The target is an AsnC/Lrp transcription regulator ligand binding domain-containing protein from an unclassified member of the Nitrososphaerota, or possibly one domain of that protein. The binder is a nanobody.

Target sequence: MSKAFVLLNCDIGSHDTIIDELLTFKGVSYAHKTHGVYDIIVMLELSSQQELRIGIEKIRRMDALRSSLTLIVTKE

Starting nanobody: QVQLVESGGGLVQAGGSLRLSCAASGRTSSIYAMGWFRQAQGKEREFVATIFLRSGFTYYTNSVKGRFTISRDDATNTVYLQMNSLKPEDTAIYYCAAGDTYYGKYPDEPSAYDYWGQGTQVTVSS

Structure prediction before any mutation:
């Protein structure tokens, strides 16, 4: 499995909608609200690096995102 | 702790419409998603649609997109499935489901839901 963490900042009032939509995406293992610099943390697990990149791109295209940071897991 | 009561099933001709209702009672404050599954004779239960109660976000299986609409009435803890342009392949027992422990599971998996109704038959004739 290929894994990544994605940290998101989003528009005021959109956190719940973004999280609920993320939970419908293939490969999303969890999505949580956070406090601090970022608003949401997402973990993706997919069968290949190609699928992982497609999943990350799908997240980045979501409405109401202000910014994102992707952390690809390099082991396994 | 949560009871789900379904209604609105029946017999309809192809191209017709039905609206299913699912009323939730009991300890409903912990429910974060309600949805519909269906099971045709001889087949496994399959996902139809889900609504997340906190956000109102809706999610559908591909075969019903554009034909079915899930909605809710917050005041009555009732979820509706408006089914338009019905086809014979939509014939099934339709089950309402509700989840209070949704984290970490996809909404199209039956295991994401903790409570189930008894089902209502929908039959679409050609």
């Amino acid at each position: 499995m290929s894994k990544a963490f994605v940290l998101l900042n989003c528009d005021i009032g959109s956190h719940d909608t973004i999280i609920d939509e993320l939970l419908t995406f293939k490969g999303v293992s969890y999505a949580h609200k956070t406090h601090g610099v970022y608003d949401i943390i997402v973990m993706l697990e997919l069968s290949s690096q190609q699928e992982l990149r497609i999943g990350i791109e799908k997240i980045r295209r979501m409405d109401a995102l202000r910014s994102s940071l992707t952390l690809i897991v390099t082991k396994e | 702790q949560v009871q789900l009561v379904e209604s609105g099933g029946g017999l309809v001709q192809a191209g017709g419409s039905l609206r299913l209702s699912c009323a939730a009672s009991g300890r409903t404050s912990s429910i974060y998603a309600m949805g519909w599954f269906r099971q045709a004779q001889g087949k496994e239960r399959e996902f139809v649609a889900t609504i997340f109660l906190r956000s109102g976000f809706t999610y559908y299986t591909n075969s019903v997109k554009g034909r079915f609409t899930i909605s809710r009435d917050d005041a009555t803890n009732t979820v509706y499935l408006q089914m338009n342009s019905l086809k014979p392949e939509d014939t099934a027992i339709y089950y309402c489901a509700a989840g209070d422990t949704y984290y970490g599971k996809y909404p199209d998996e039956p295991s994401a839901y903790d409570y189930w109704g008894q089902g209502t038959q929908v039959t679409v004739s050609s």

Residues are numbered sequentially along each chain, not by an antibody scheme. All structures and changes in binding here are predictions, and none has been measured.

The nanobody's CDR2 loop lies against a target helix, with Phe52, Arg54, Ser55 and Phe57 gathered around the target's Asp20 and Tyr59 resting on its Thr24. CDR3 reaches from that helix across a loop to a strand carrying the target's Ser29 and Tyr30. Mutations are always in the nanobody. Each candidate is built on and compared with the reference, the best design so far, and its mutations are kept only if it takes over that role.

What does F57H+Y59T+Y106W do? Phe57 packs on the target's Asp20 and Glu21, Tyr59 on its Thr24, and Tyr106 hydrogen-bonds to its Gly27 backbone.

Result: The modelled interface deteriorates, and no reliable pose emerges. Two aromatic contacts with the helix change together, which may remove too much packing.

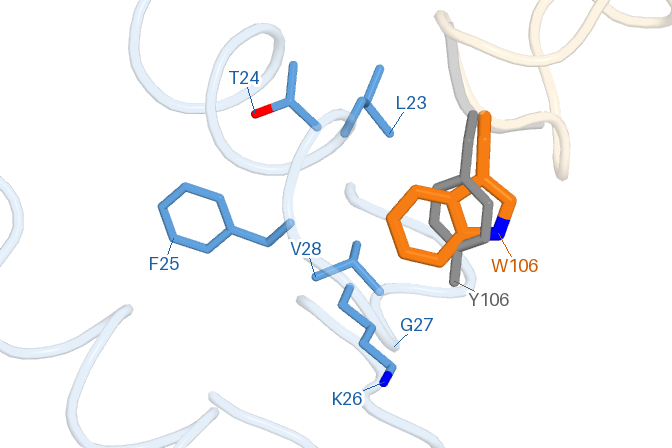
Y106W overlaid on the earlier pose near target residues Leu23 to Val28, with the old side chain gray, the new one orange and the target blue. Here and below, any dashes link polar atoms that lie close in one sampled model; the discussion ignores those that don't recur across predictions.

How about F52T+S55E? Phe52 covers the target's Asp20 and Thr24, while Ser55 touches its Asp16 and Thr17 and hydrogen-bonds to Asp20.

Result: The pair is predicted to destabilize the complex, leaving the pose uncertain. Glutamate would bring negative charge to two aspartates, and threonine offers less surface than a ring.

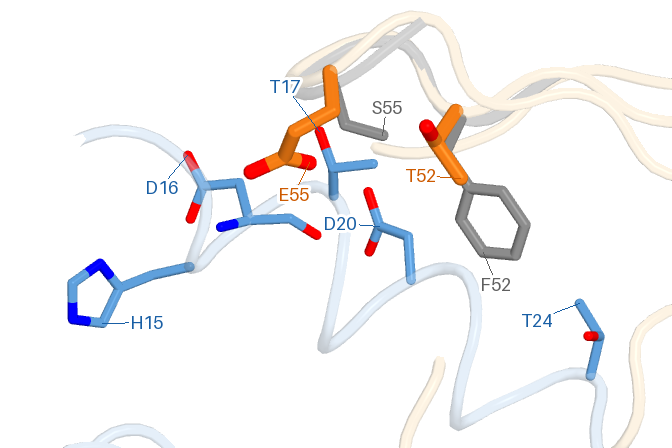
F52T and S55E overlaid on the earlier pose by target Asp16, Asp20 and Thr24.

What happens with R54Q+G104T? Arg54 forms salt bridges with the target's Asp16 and Asp20, and Gly104 grazes its Ser29.

Result: This candidate is less likely to bind, by the model. Its placement is unresolved, but neutral glutamine cannot form salt bridges, a plausible cost.

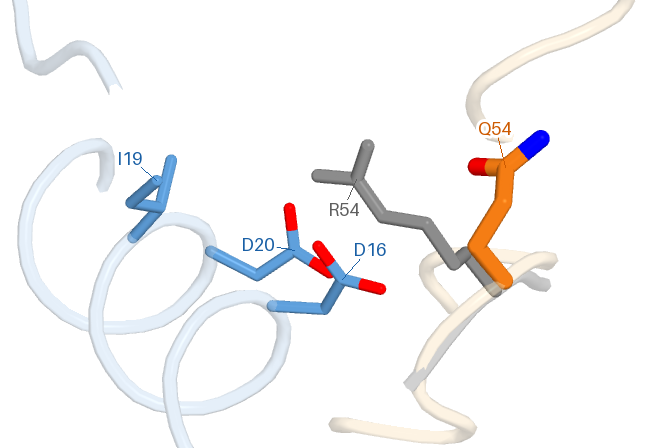
R54Q beside target Asp16, Ile19 and Asp20.

And G104H+Y106Q? These replace the CDR3 residues that brush the target's Ser29 and bond to its Gly27 backbone.

Result: Predicted binding is essentially unchanged, so the reference stays. His104 still only grazes Ser29, and Gln106 bonds to the target's Phe25 backbone instead, apparently an even trade.

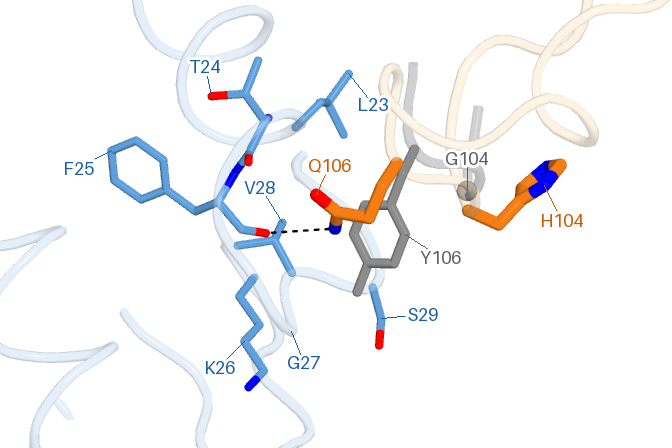
G104H and Y106Q along target residues Leu23 to Ser29.

Where does S55D+Y102E+Y106F lead? Ser55 bonds to the target's Asp20, Tyr102 packs on its Leu23, and Tyr106 bonds to its loop backbone.

Result: The modelled interface gets worse, with no dependable pose. Acid next to Asp20, charge against a leucine and a lost hydroxyl could each contribute.

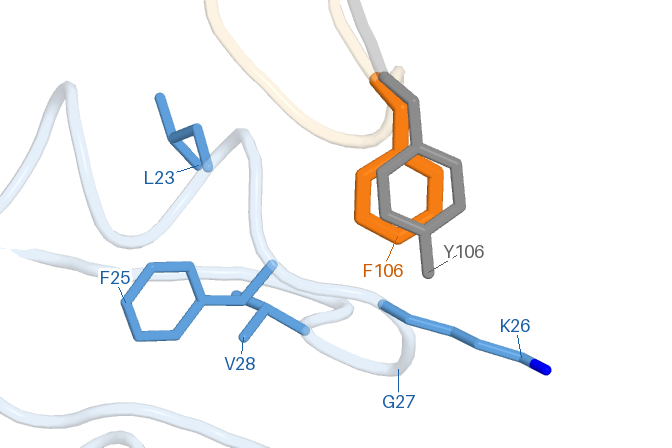
Y106F overlaid on the earlier pose near target Phe25 to Val28.

What of F52W+R54S? Phe52 lies over the target's Asp20 and Thr24, and Arg54 pairs with its Asp16 and Asp20.

Result: Binding becomes less likely in the model, which cannot settle on a pose. Serine gives up the positive charge, and tryptophan may be too bulky.

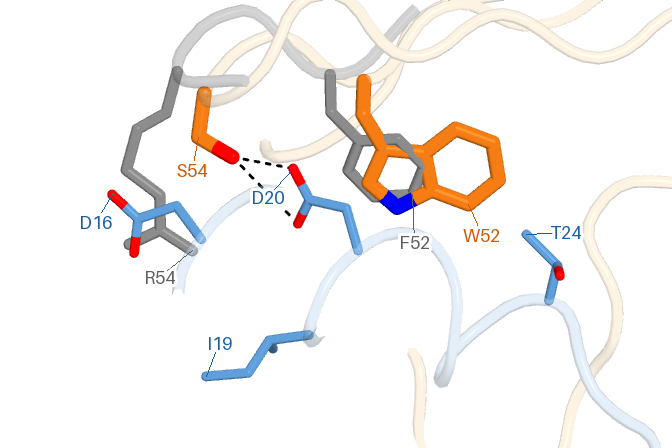
F52W and R54S facing target Asp16, Asp20 and Thr24.

How does Y59A+Y106V fare? The two tyrosines contact the target's Thr24 and Gly27 backbone, respectively.

Result: A less stable complex is predicted, without a trustworthy pose. The short replacements probably cannot reach as far, and neither side chain can hydrogen-bond.

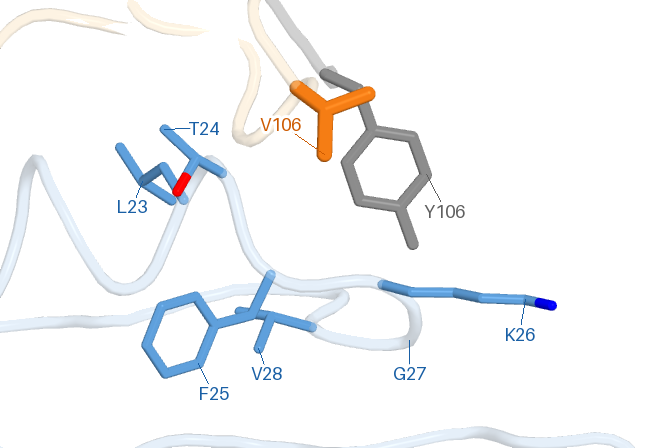
Y106V overlaid on the earlier pose near target Leu23 to Val28.

What follows from F52P+Y59K+G104R? Phe52 and Tyr59 share the target's Thr24, while Gly104 sits lightly by its Ser29.

Result: The modelled interface deteriorates and the pose is undefined. Both rings over Thr24 are gone, and proline may also distort CDR2.

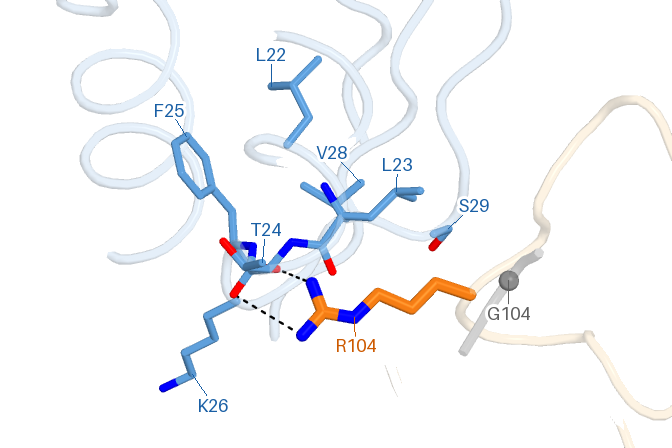
G104R near target Leu23, Val28 and Ser29.

What about G99T+Y103E+Y106Q? Gly99 has no steady target contact, Tyr103 packs on the target's Tyr30, and Tyr106 bonds to its Gly27 backbone.

Result: The modelled interface improves, and this becomes the reference. Glu103 still packs on Tyr30, and Gln106 bonds to the target backbone at both Phe25 and Val28, as suits an amide that can donate and accept. The nanobody's Tyr32, in CDR1, now bonds to target Asp20 and joins Pro107 on target Leu23, while Tyr102 loosens there. Thr99 makes no steady contact but might reshape CDR3. The credit cannot be divided.

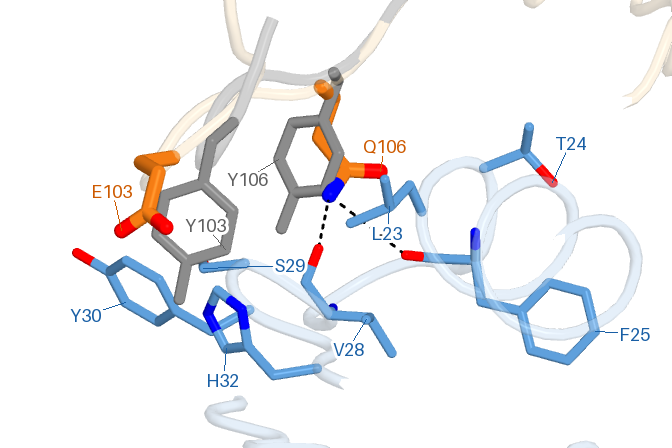
Y103E and Y106Q near target Phe25, Val28 and Tyr30.

What does Y59L+G104S bring? Tyr59 rests on the target's Thr24, and Gly104 now shares a backbone-to-backbone hydrogen bond with its Ser29.

Result: The model finds this candidate far less likely to bind and cannot place it reliably. Leucine may be a poor substitute for the flat ring, or serine may disturb the backbone pairing.

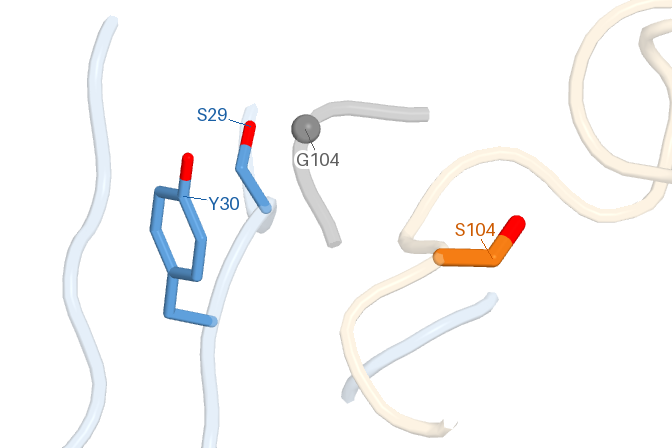
G104S overlaid on the earlier pose by target Ser29 and Tyr30.

How does Y102F+G104H compare? Tyr102 only brushes the target's Leu23 and Ser29, and Gly104 pairs with the Ser29 backbone.

Result: These mutations are predicted to stabilize the complex, giving a new reference. His104 keeps the backbone bond, adds another hydrogen bond to Ser29 and packs on target Tyr30. Phe102 just grazes Ser29, while Phe52 gains target Leu23. Histidine made no such contacts earlier, so it may depend on the surrounding CDR3 changes.

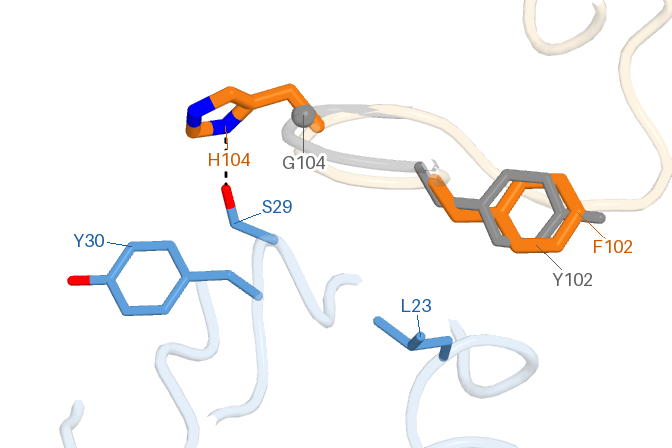
Y102F and G104H near target Leu23, Ser29 and Tyr30.

What comes of F57V+A112G? Phe57 lies on the target's Asp20 and Glu21, and Ala112, in CDR3, has no steady contact.

Result: Binding is more likely, by the model, and the reference moves to this candidate. Val57 keeps both contacts and adds target Thr17, perhaps because a compact branched side chain fits the helix closely. Glu103 gains a hydrogen bond to the target's His32, while Pro107 leaves its Thr24. Gly112 stays off the interface, though an indirect effect is possible.

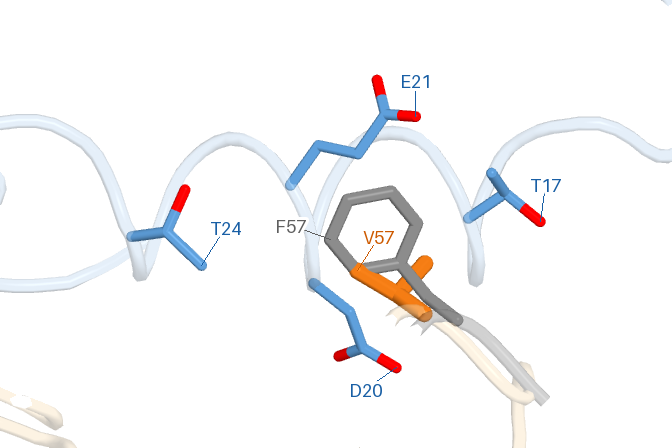
F57V against target Thr17, Asp20 and Glu21.

And H104G+Q106K? His104 holds the target's Ser29 and Tyr30, and Gln106 at this point bonds to its Val28 backbone.

Result: The modelled interface deteriorates. Lys106 bonds to the target's Phe25 and Val28 backbone, but Gly104 loses both Ser29 bonds and hardly reaches Tyr30, making histidine's removal the likelier cause.

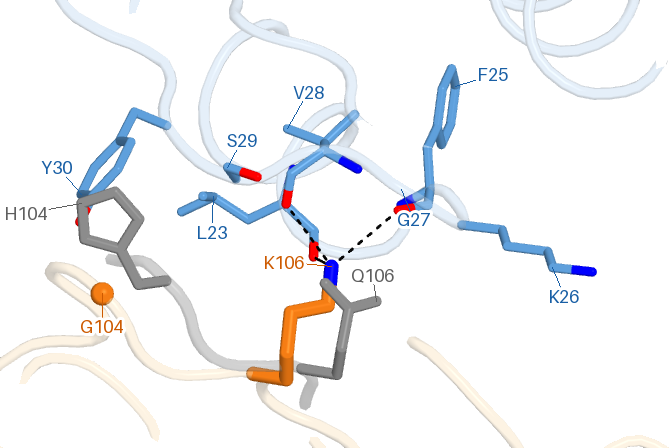
H104G and Q106K along target Phe25 to Tyr30.

What is the effect of Y32H+V57L+F102V? The nanobody's Tyr32 bonds to target Asp20 and, like Phe102 in the current reference, packs on target Leu23. Val57 sits on the helix.

Result: Strong destabilization is predicted, with no clear pose. Shrinking both rings around Leu23 may open up a hydrophobic contact, and leucine may fit differently from valine.

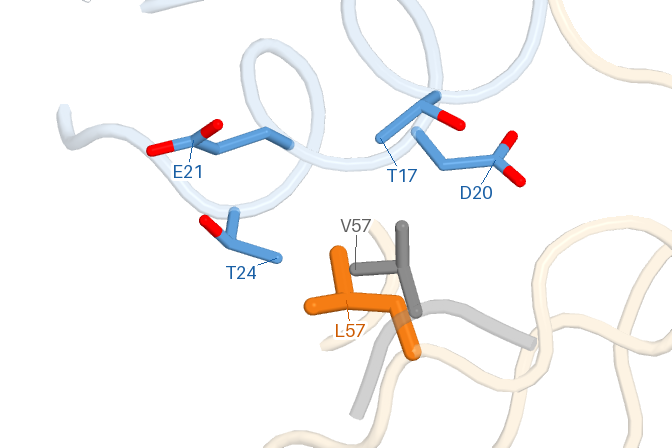
V57L by target Thr17, Asp20 and Glu21.

How about F52N+P107L? Phe52 spans the target's Asp20, Leu23 and Thr24, and Pro107 also packs on Leu23.

Result: The modelled interface deteriorates sharply, and the pose becomes unreliable. Small, polar asparagine is unlikely to cover that patch, and losing proline may loosen CDR3.

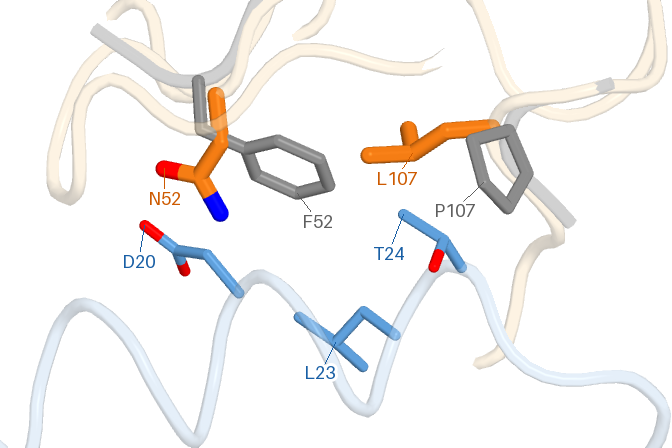
F52N and P107L overlaid on the earlier pose near target Asp20, Leu23 and Thr24.

What happens with S55D+V57K+Y59R? These residues line the target helix, with Ser55 on Asp20, Val57 on Thr17, Asp20 and Glu21, and Tyr59 on Thr24.

Result: By the model, binding is much less likely, and no pose is convincing. Positive charges might seem suited to an acidic helix, but they replace packing residues, and Asp55 would probably repel the target's Asp20.

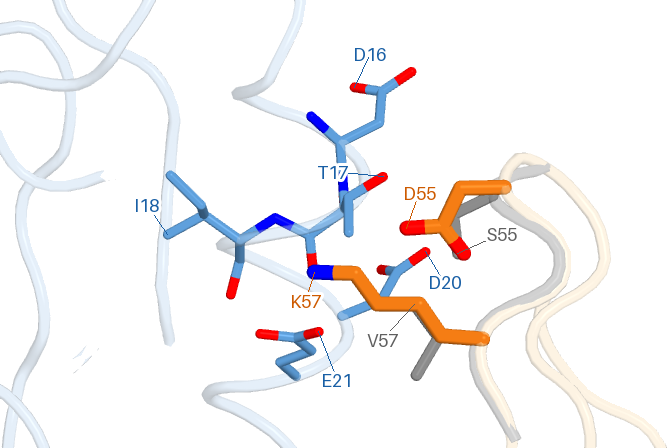
S55D and V57K overlaid on the earlier pose by target Asp16, Asp20 and Glu21.

Where does S55I+F102S land? Ser55 hydrogen-bonds to the target's Asp20, and Phe102 packs on its Leu23.

Result: The pair is predicted to destabilize the complex greatly, leaving its geometry in doubt. Both pairings look mismatched, with a hydrocarbon facing a carboxylate and a small polar group facing leucine.

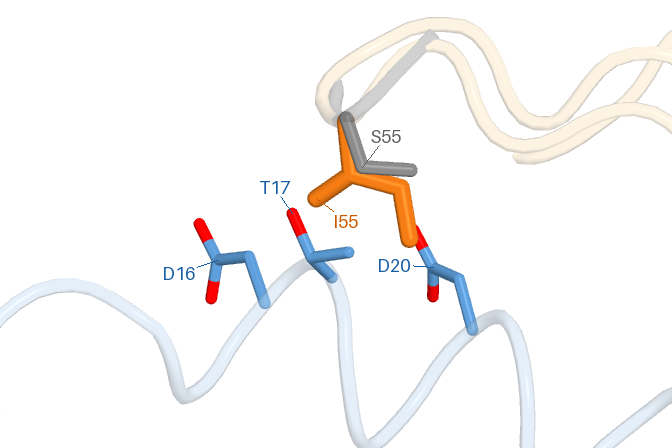
S55I overlaid on the earlier pose near target Asp16, Thr17 and Asp20.

What does Y32A+V57A+Q106Y do? Tyr32 contacts the target's Asp20 and Leu23, Val57 its Thr17, Asp20 and Glu21, and Gln106 its Val28 backbone.

Result: The modelled interface is much poorer. Ala32 has no steady contact, Ala57 only skims Asp20, and Tyr106 packs on target Gly27 without a hydrogen bond. Ser55's packing on Asp20 and one His104 bond to Ser29 also go, suggesting a general loosening.

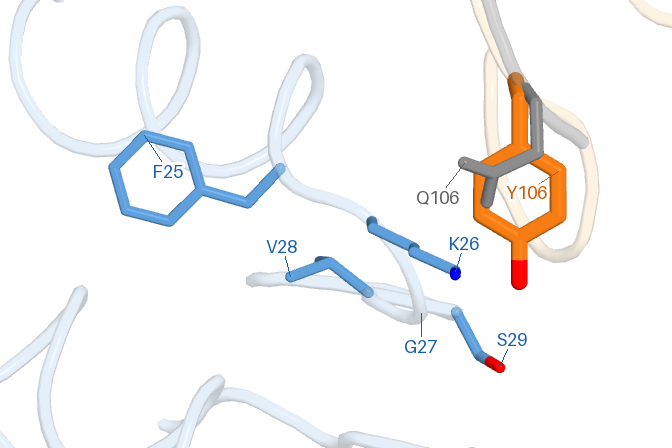
Q106Y near target Phe25 to Ser29.

What about R54K+V57N? Arg54 bridges the target's Asp16 and Asp20, and Val57 packs on its Thr17, Asp20 and Glu21.

Result: This candidate is less likely to bind, by the model. Lys54 touches Asp16 but makes neither salt bridge and sits near the target's like-charged Lys33. Asn57 bonds to the Thr17 backbone but loses Glu21. Pro107 regains target Thr24, and His104 drops a bond to Ser29. Arginine's broad guanidinium group seems to matter beyond its charge.

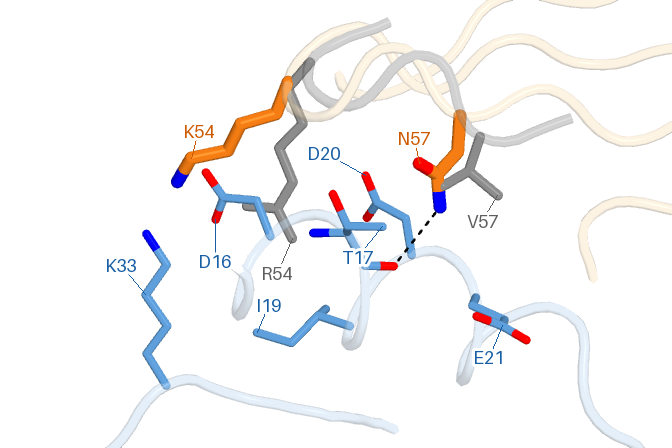
R54K and V57N near target Asp16, Thr17, Asp20 and Lys33.

The best design overall carries F57V+G99T+Y102F+Y103E+G104H+Y106Q+A112G. It has a confidently modelled interface and is predicted to bind far better than the start.

Its sequence: QVQLVESGGGLVQAGGSLRLSCAASGRTSSIYAMGWFRQAQGKEREFVATIFLRSGVTYYTNSVKGRFTISRDDATNTVYLQMNSLKPEDTAIYYCAATDTFEHKQPDEPSGYDYWGQGTQVTVSS

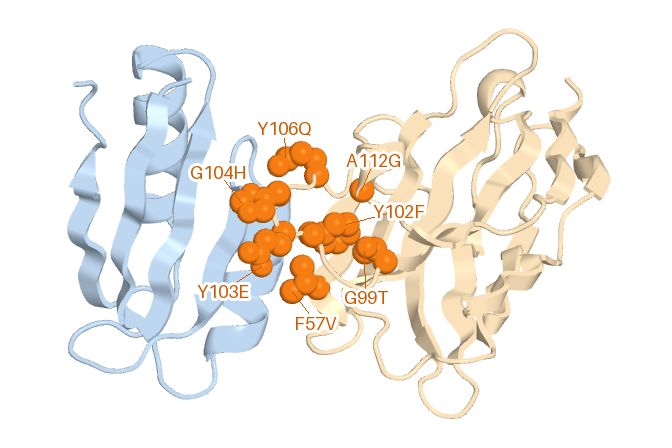
The whole final complex, with the target pale blue, the nanobody pale orange and side chains that differ from the start as orange spheres.

What does this target want? Mutations always came in groups, so preferences at single positions are inferences. On the target's acidic helix, the predictions favor arginine at nanobody position 54 to bridge Asp16 and Asp20, hydroxyls from Ser55 and Tyr32 for Asp20, and a compact valine at 57. They favor covering the target's Leu23 and Thr24 with the rings of Tyr32, Phe52, Tyr59, Phe102 and Pro107. Along the target's loop and strand, they favor hydrogen-bonding side chains: Gln106 for the Val28 backbone, His104 for Ser29 and Tyr30, and Glu103 for Tyr30 and the target's His32. They argue against acidic or bulky residues at 55, replacing Arg54 even with lysine, and trading the rings over Leu23 and Thr24 for small or charged side chains.